The target was the molecular chaperone Skp from Gammaproteobacteria.

Target sequence: MLKWTKIAVASLFFVATSVMAAGSNIAVVDMERALFQSEGAKASFKQVEDQFGDDLGKIKTLEKEMMASQEKLKKDGAIMSDEEQRKIRNDIKEKQSEFKFFAGKLQQAEQQWRQQFFRANLPRLQEILKSLIESEKVDIVLNGQAVIHVTPDLDLTKKLLNKLNEASAAK

Starting minibinder: SRSAELAAAAISGPGGPFLRSLGELLAFADRRLEIIRELFEEDGDEDYEEMIENIEEIIQILENQVAQDIYYAPPQ

Co-folded model of the target and the binder:
Amino acid sequence: MLKWTKIAVASLFFVATSVMAAGSNIAVVDMERALFQSEGAKASFKQVEDQFGDDLGKIKTLEKEMMASQEKLKKDGAIMSDEEQRKIRNDIKEKQSEFKFFAGKLQQAEQQWRQQFFRANLPRLQEILKSLIESEKVDIVLNGQAVIHVTPDLDLTKKLLNKLNEASAAK
Amino acid sequence: SRSAELAAAAISGPGGPFLRSLGELLAFADRRLEIIRELFEEDGDEDYEEMIENIEEIIQILENQVAQDIYYAPPQ
Repeated sequence: MLKWTKIAVASLFFVATSVMAAGSNIAVVDMERALFQSEGAKASFKQVEDQFGDDLGKIKTLEKEMMASQEKLKKDGAIMSDEEQRKIRNDIKEKQSEFKFFAGKLQQAEQQWRQQFFRANLPRLQEILKSLIESEKVDIVLNGQAVIHVTPDLDLTKKLLNKLNEASAAK
Repeated sequence: SRSAELAAAAISGPGGPFLRSLGELLAFADRRLEIIRELFEEDGDEDYEEMIENIEEIIQILENQVAQDIYYAPPQ
């Protein structure tokens, strides 16, 4: 009886080559958050604050007028002529256009101020961030806007804010 | 109600004067929408329907802007 069974069991020992990833220190920074929370941002906003207050005041007046128009239609609508109701409805329509205009103006002015302030301060922000990265020995900086979660000791946003405010005070 | 919650957070939070002003505007827009909807239910005039669409567009823009600006506010 001849049995020819040769099973070559090759024990391949994997030499596991460990690939070590570069980068040992990761930080998260929200540059825009640091900038817009800074004392420089507060000072810059004060220069346009009166315009925002004026436009918001006009919107507040339009809200009060809308409420008064609604109340008048509710109380007196059944005894009003068609002409009287049409006049109130036309006034509501005109004031809605006025509301849209001032709301758009205020919203656009905020966006314009943010874009101009960010653009004007980006070079200084980047310079201070570079100094912070060096002093904290950070290898990789993640944009805080793209990060779902970070522990406080890895988030350098507040340190960046403090350095922004220190630089402004030194001048 | 999302508008009301965002507006309240913007007005009462530590986010600064821009966020407060946008929060107040959002609160006004939200109340204005409520009033116009009530008028539309009472009158059925399609002029109110157009005004509703315009206000809803304004509110959507403001909600996105306020939500983003709350993200930039300092922690409480």

All structures described here, and every gain, loss or lack of change, were estimated by computation rather than measured.

## Round 1: p.Glu42Gln

The mutation p.Glu42Gln removed a charge from the binder's second helix, at a position with no stable contact to Skp. The predicted effect was neutral, and the starting design was retained. Glutamine found no partner either, which probably explained the indifference.

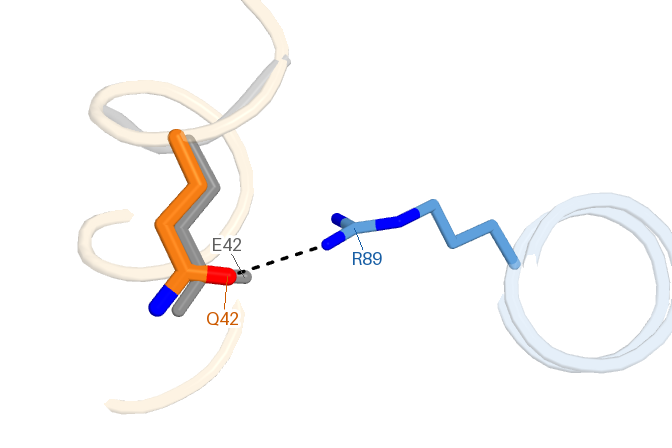
Binder mutation p.Glu42Gln near Skp Arg89, with the old binder overlaid on the new pose (old side chain gray, new orange, target residues blue). In every panel, a dashed line is a polar contact in that particular model; a bond that most other predictions lack is treated as absent in the text.

## Round 2: p.Glu42His and p.Ala73Thr

Here p.Glu42His accompanied p.Ala73Thr in the binder's tail, where Ala73 made backbone hydrogen bonds to Skp Arg33 and Gln37. Predicted affinity held steady, and neither mutation was kept. His42 remained unengaged, while Thr73 bonded only to Gln37, suggesting that this position's bond to Arg33 was dispensable.

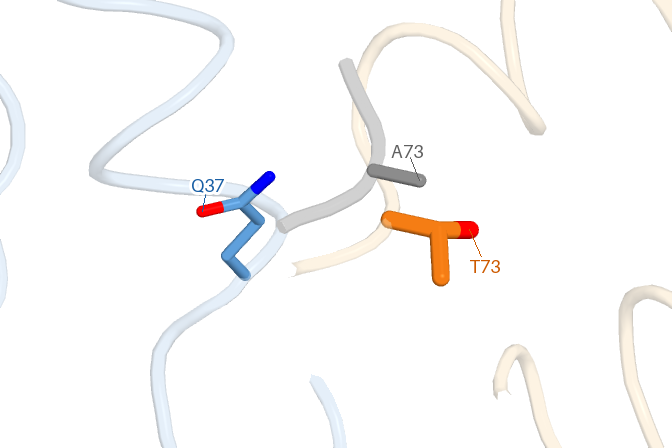
The p.Ala73Thr site beside Skp Gln37.

## Round 3: p.Tyr48Asp and p.Ala73Glu

The pair p.Tyr48Asp and p.Ala73Glu replaced a third-helix ring resting on Skp Arg89, along with the same tail alanine. Predicted affinity fell sharply, and both were discarded. Asp48 formed a salt bridge with Skp Lys93 but left Arg89, and Glu73 gave up the backbone bonds, merely grazing Skp Gln37. The new ion pair apparently could not repay these losses, although the blame could not be apportioned.

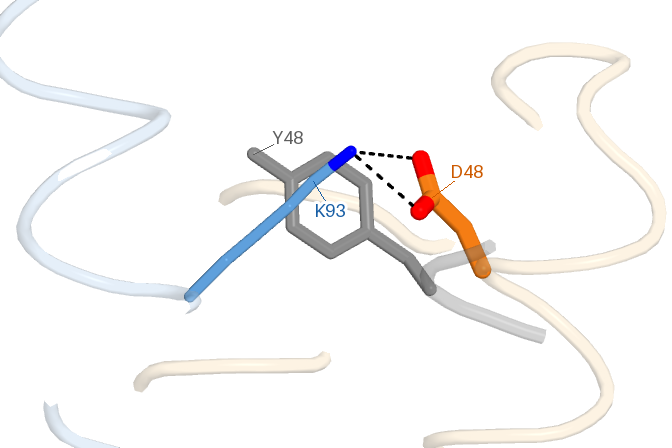
Mutation p.Tyr48Asp with Skp Lys93, the old binder overlaid on the new pose.

## Round 4: p.Leu25Arg and p.Arg32Pro

Both p.Leu25Arg and p.Arg32Pro altered the second helix. Leu25 had lain against Skp Ile59, Ala103 and Leu106; Arg32 had touched Skp Met66 and Phe99 and hydrogen-bonded to Gln96 and the Leu62 backbone. The predicted effect was strongly negative, and the variant was dropped. It could not be placed reliably on Skp. A charge in a nonpolar patch and a proline within a helix were both plausible causes.

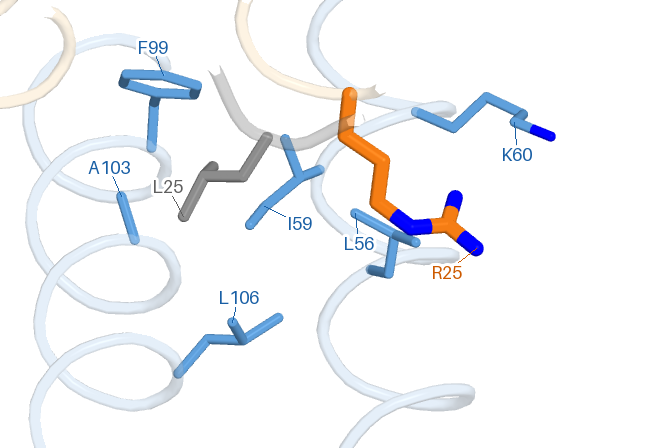
Mutation p.Leu25Arg, superimposed on the earlier pose, among Skp Ile59, Phe99, Ala103 and Leu106.

## Round 5: p.Leu22Phe

With p.Leu22Phe, a second-helix residue touching Skp Glu110 became aromatic. Predicted affinity was essentially unchanged, so leucine stayed. The ring also reached Skp Leu106 and Gln107, but wider coverage of this partly polar surface seemed to add little.

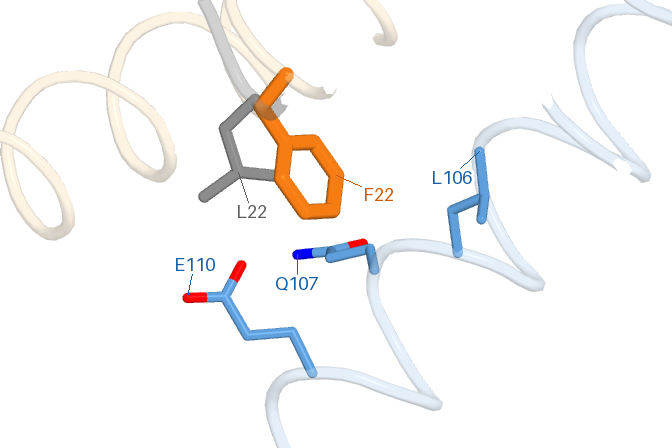
The p.Leu22Phe site against Skp Leu106, Gln107 and Glu110.

## Round 6: p.Phe28Ala and p.Arg32Met

In the second helix, p.Phe28Ala removed a ring spanning Skp Leu56, Ile59, Lys60 and Glu63, while p.Arg32Met replaced the hydrogen-bonding arginine. Predicted affinity fell, and the pair was rejected. Ala28 scarcely reached the target. Met32 still lay against Skp Met66 and Phe99 but made no hydrogen bonds, so either mutation could have contributed.

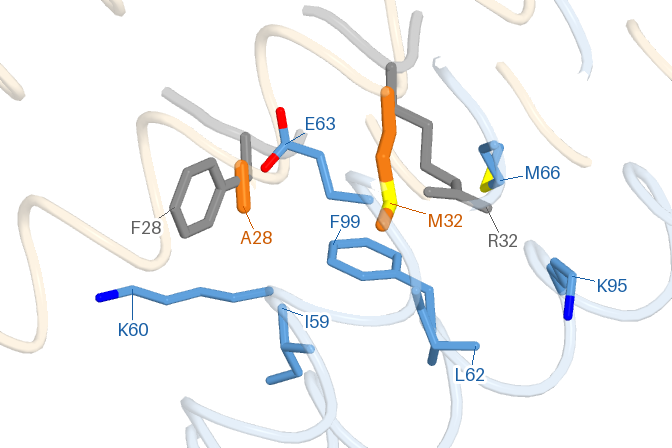
Mutations p.Phe28Ala and p.Arg32Met near Skp Ile59, Glu63, Met66 and Phe99.

## Round 7: p.Phe28Val and p.Arg32Lys

The same packed ring and hydrogen-bonding arginine were exchanged through p.Phe28Val and p.Arg32Lys. A large fall in predicted affinity ruled the pair out. Val28 touched Skp Ile59, Glu63 and Phe99, and Lys32 preserved packing without the hydrogen bonds. Valine, branched close to the backbone, may have suited the helix poorly, but its effect was not isolated.

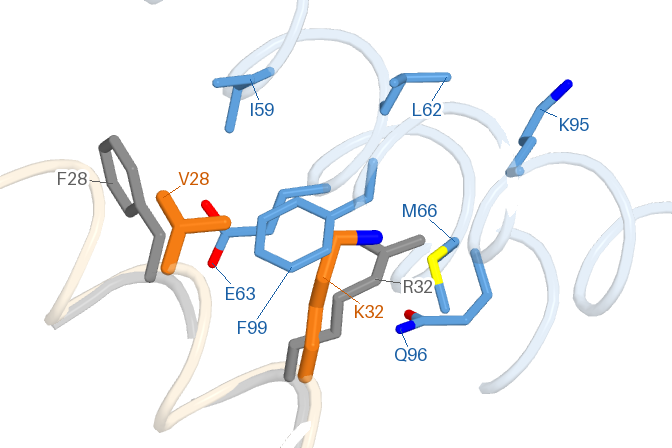
Mutations p.Phe28Val and p.Arg32Lys facing Skp Ile59, Glu63, Met66 and Phe99.

## Round 8: p.Met51Thr

The mutation p.Met51Thr shortened a third-helix side chain lying across Skp Ile92, Lys93 and Gln96. Predicted affinity rose, making this the best design so far. Thr51 made a backbone hydrogen bond with Gln96, and the binder shifted: its Ser21 engaged Skp Leu56 and Lys60, while its Phe18 traded Skp Glu110 and Trp113 for Leu106. The smaller residue may have let the helices settle more favorably.

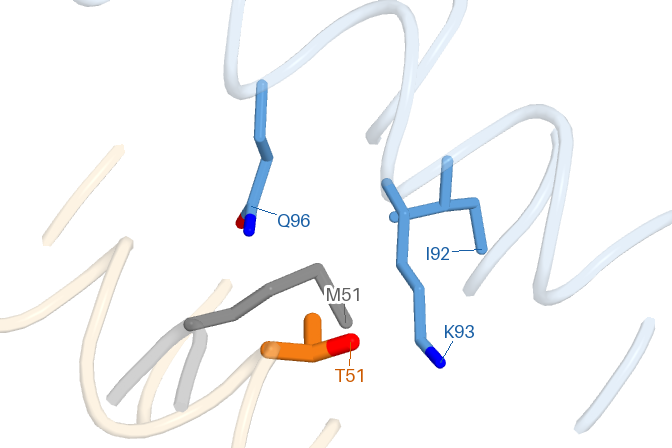
The p.Met51Thr site with Skp Ile92, Lys93 and Gln96.

## Round 9: p.Tyr71Glu

Near the end of the third helix, p.Tyr71Glu replaced a tyrosine that packed against and hydrogen-bonded to Skp Asp30 and Arg33. The predicted effect was severely negative, and tyrosine was retained. Glu71 kept the backbone bond to Arg33 and added a salt bridge there, but lost Asp30. An acid was probably a poor neighbor for that aspartate.

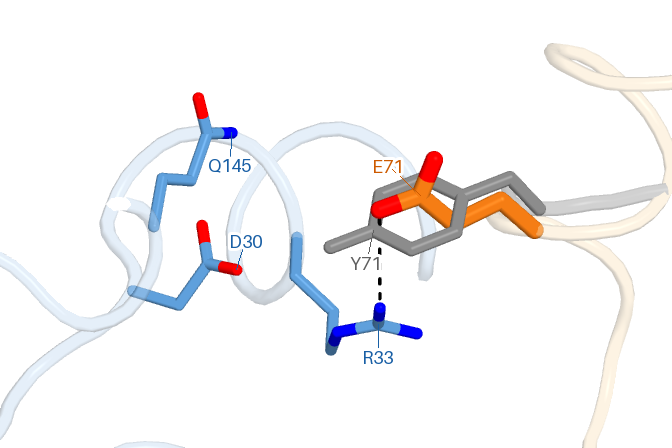
Mutation p.Tyr71Glu beside Skp Asp30, Arg33 and Gln145.

## Round 10: p.Phe28Lys and p.Ile36Leu

The second helix received p.Phe28Lys and p.Ile36Leu. In the shifted pose, Phe28 touched only Skp Glu63, and Ile36 met Skp Gln70. The predicted effect was positive, and both joined Thr51 in the best design so far. Each new residue kept its predecessor's partner, so the contacts did not explain the gain. Lysine may have suited the acidic Glu63, although no salt bridge appeared and leucine could equally have helped.

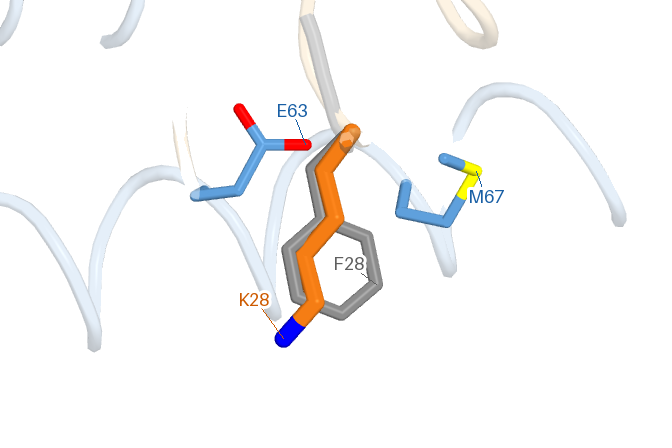
The p.Phe28Lys site near Skp Glu63 and Met67.

## Round 11: p.Tyr48His

The binder's ring on Skp Arg89 was made smaller by p.Tyr48His. Predicted affinity stayed level, and tyrosine remained. His48 both packed against and hydrogen-bonded to Arg89, although binder Asp45 lost its salt bridge there. Another flat ring seemed an adequate substitute.

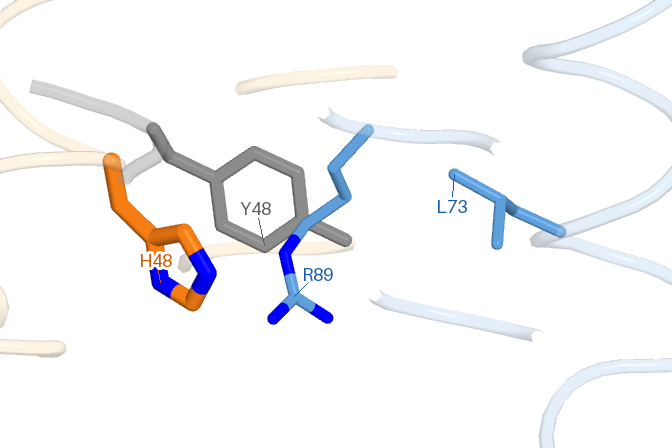
Mutation p.Tyr48His with Skp Leu73 and Arg89.

## Round 12: p.Leu36Val and p.Tyr48Arg

Together, p.Leu36Val and p.Tyr48Arg changed residues resting on Skp Gln70 and Arg89, respectively. Predicted affinity fell steeply, and neither was adopted. The binder moved, leaving Val36 just brushing Skp Ile92 and Arg48 without a lasting partner. Repulsion from this basic stretch of Skp was a possible cause, as was the lost packing at position 36.

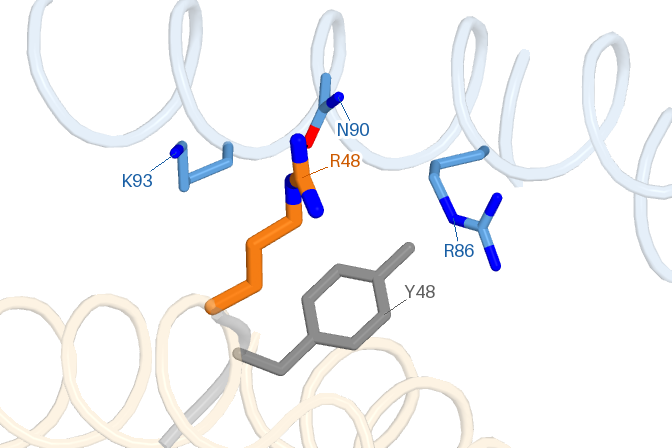
Mutation p.Tyr48Arg near Skp Arg86, Asn90 and Lys93, the old binder overlaid on the new pose.

## Round 13: p.Arg32Val

The mutation p.Arg32Val removed an arginine that by now salt-bridged to Skp Glu63, lay along Met66 and Met67, and hydrogen-bonded to Gln70 and Gln96. The predicted effect was neutral, and the mutation was not kept. In a different pose, Val32 nestled against Skp Glu63, Met66 and Phe99. Nonpolar packing in that arrangement may have offset the missing polar bonds.

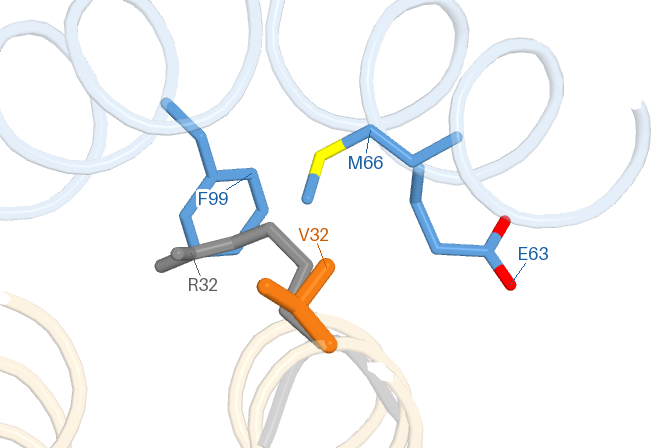
Mutation p.Arg32Val against Skp Glu63, Met66 and Phe99, the old binder overlaid on the new pose.

## Round 14: p.Tyr48Ala

On its own, p.Tyr48Ala stripped away the ring covering Skp Arg89. The predicted effect was strongly negative, so tyrosine stayed. Ala48 touched Skp Lys93 instead, and the binder slid, separating its Ser21 from Skp Leu56 and Lys60. The ring therefore appeared to help position the whole binder.

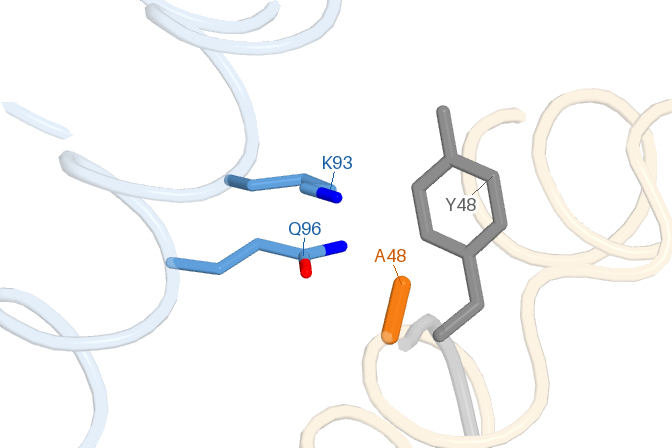
Mutation p.Tyr48Ala with Skp Lys93 and Gln96, the old binder overlaid on the new pose.

## Round 15: p.Glu57Arg

In the third helix, p.Glu57Arg reversed a charge that had formed a salt bridge with Skp Lys100. Predicted affinity fell far below that of the best design so far, which stood. Arg57 sat near the same lysine, most likely turning attraction into repulsion.

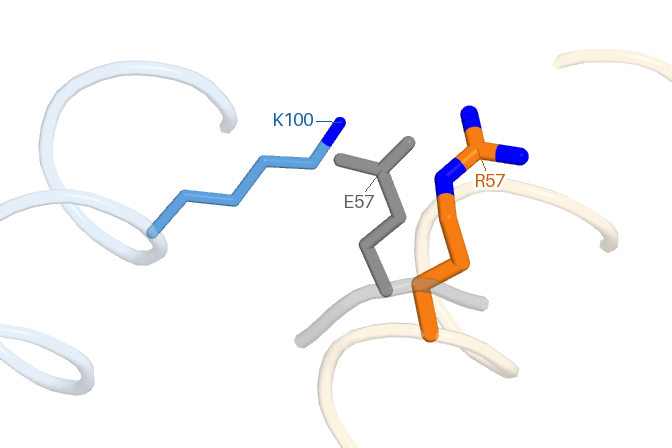
The p.Glu57Arg site opposite Skp Lys100.

## Round 16: p.Lys28Ile

Through p.Lys28Ile, the binder's lysine against Skp Glu63 became branched and nonpolar. Predicted affinity fell heavily, and lysine was retained. Ile28 additionally reached Skp Ile59 and Phe99, but the pose shifted and binder Phe18 left Skp Leu56 and Leu106. Local packing may have come at the expense of the wider fit.

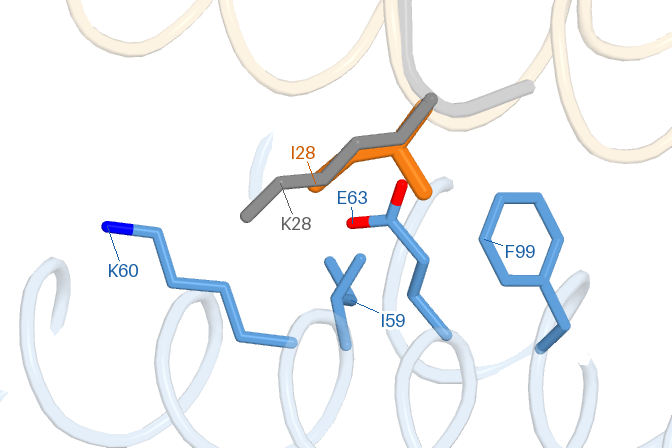
Mutation p.Lys28Ile among Skp Ile59, Lys60, Glu63 and Phe99, the old binder overlaid on the new pose.

## Round 17: p.Phe18Tyr and p.Ser21Val

Early in the second helix, p.Phe18Tyr was combined with p.Ser21Val. Phe18 had sat among Skp Phe45, Phe52, Leu56 and Leu106, while Ser21 touched Leu56 and hydrogen-bonded to Skp Lys60. The predicted effect was negative, and both were set aside. The binder shifted, with Tyr18 reaching Skp Phe36, Glu110 and Trp113 and bonding to Arg114; both new residues touched Phe45. The hydroxyl may have disfavored the nonpolar site, though losing the Lys60 bond could also have mattered.

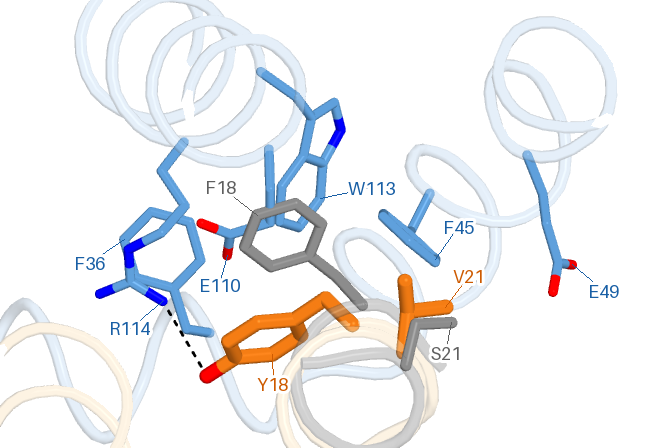
Mutations p.Phe18Tyr and p.Ser21Val near Skp Phe36, Phe45, Trp113 and Arg114, the old binder overlaid on the new pose.

## What the predictions favored

The best design overall came from round 10 and carried p.Phe28Lys, p.Ile36Leu and p.Met51Thr. Its predicted affinity was far above that of the start, and its interface was modelled with confidence.

Final sequence: SRSAELAAAAISGPGGPFLRSLGELLAKADRRLEILRELFEEDGDEDYEETIENIEEIIQILENQVAQDIYYAPPQ

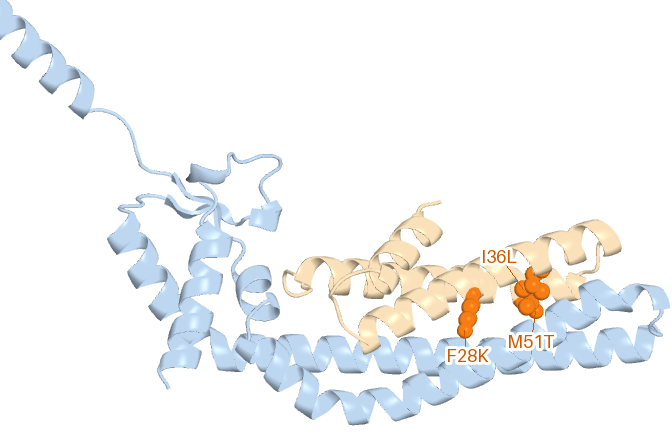
The whole complex, with Skp pale blue, the binder pale orange and side chains differing from the start as orange spheres.

The predictions favored a binder laying two helices along Skp, with rings at separate anchor points. Binder Phe18 occupied a nonpolar patch, tyrosine or histidine at position 48 covered Skp Arg89, and binder Tyr71 engaged Skp Asp30 and Arg33. Between them, the preferred binder had leucine at 25, a small threonine at 51, an acid at 57 facing Skp Lys100, and lysine at 28 together with leucine at 36. Binder positions 22 and 42 tolerated the mutations tried, and 32 accepted valine in another pose.

The predictions disfavored removing the ring at 48 or 71, placing a positive charge at 57, and putting isoleucine at 28. Valine at 28, arginine at 25, proline at 32 and tyrosine at 18 also fared poorly, but were tried only alongside other mutations. A new salt bridge or broader local packing did not reliably raise predicted affinity, particularly when an existing anchor was displaced.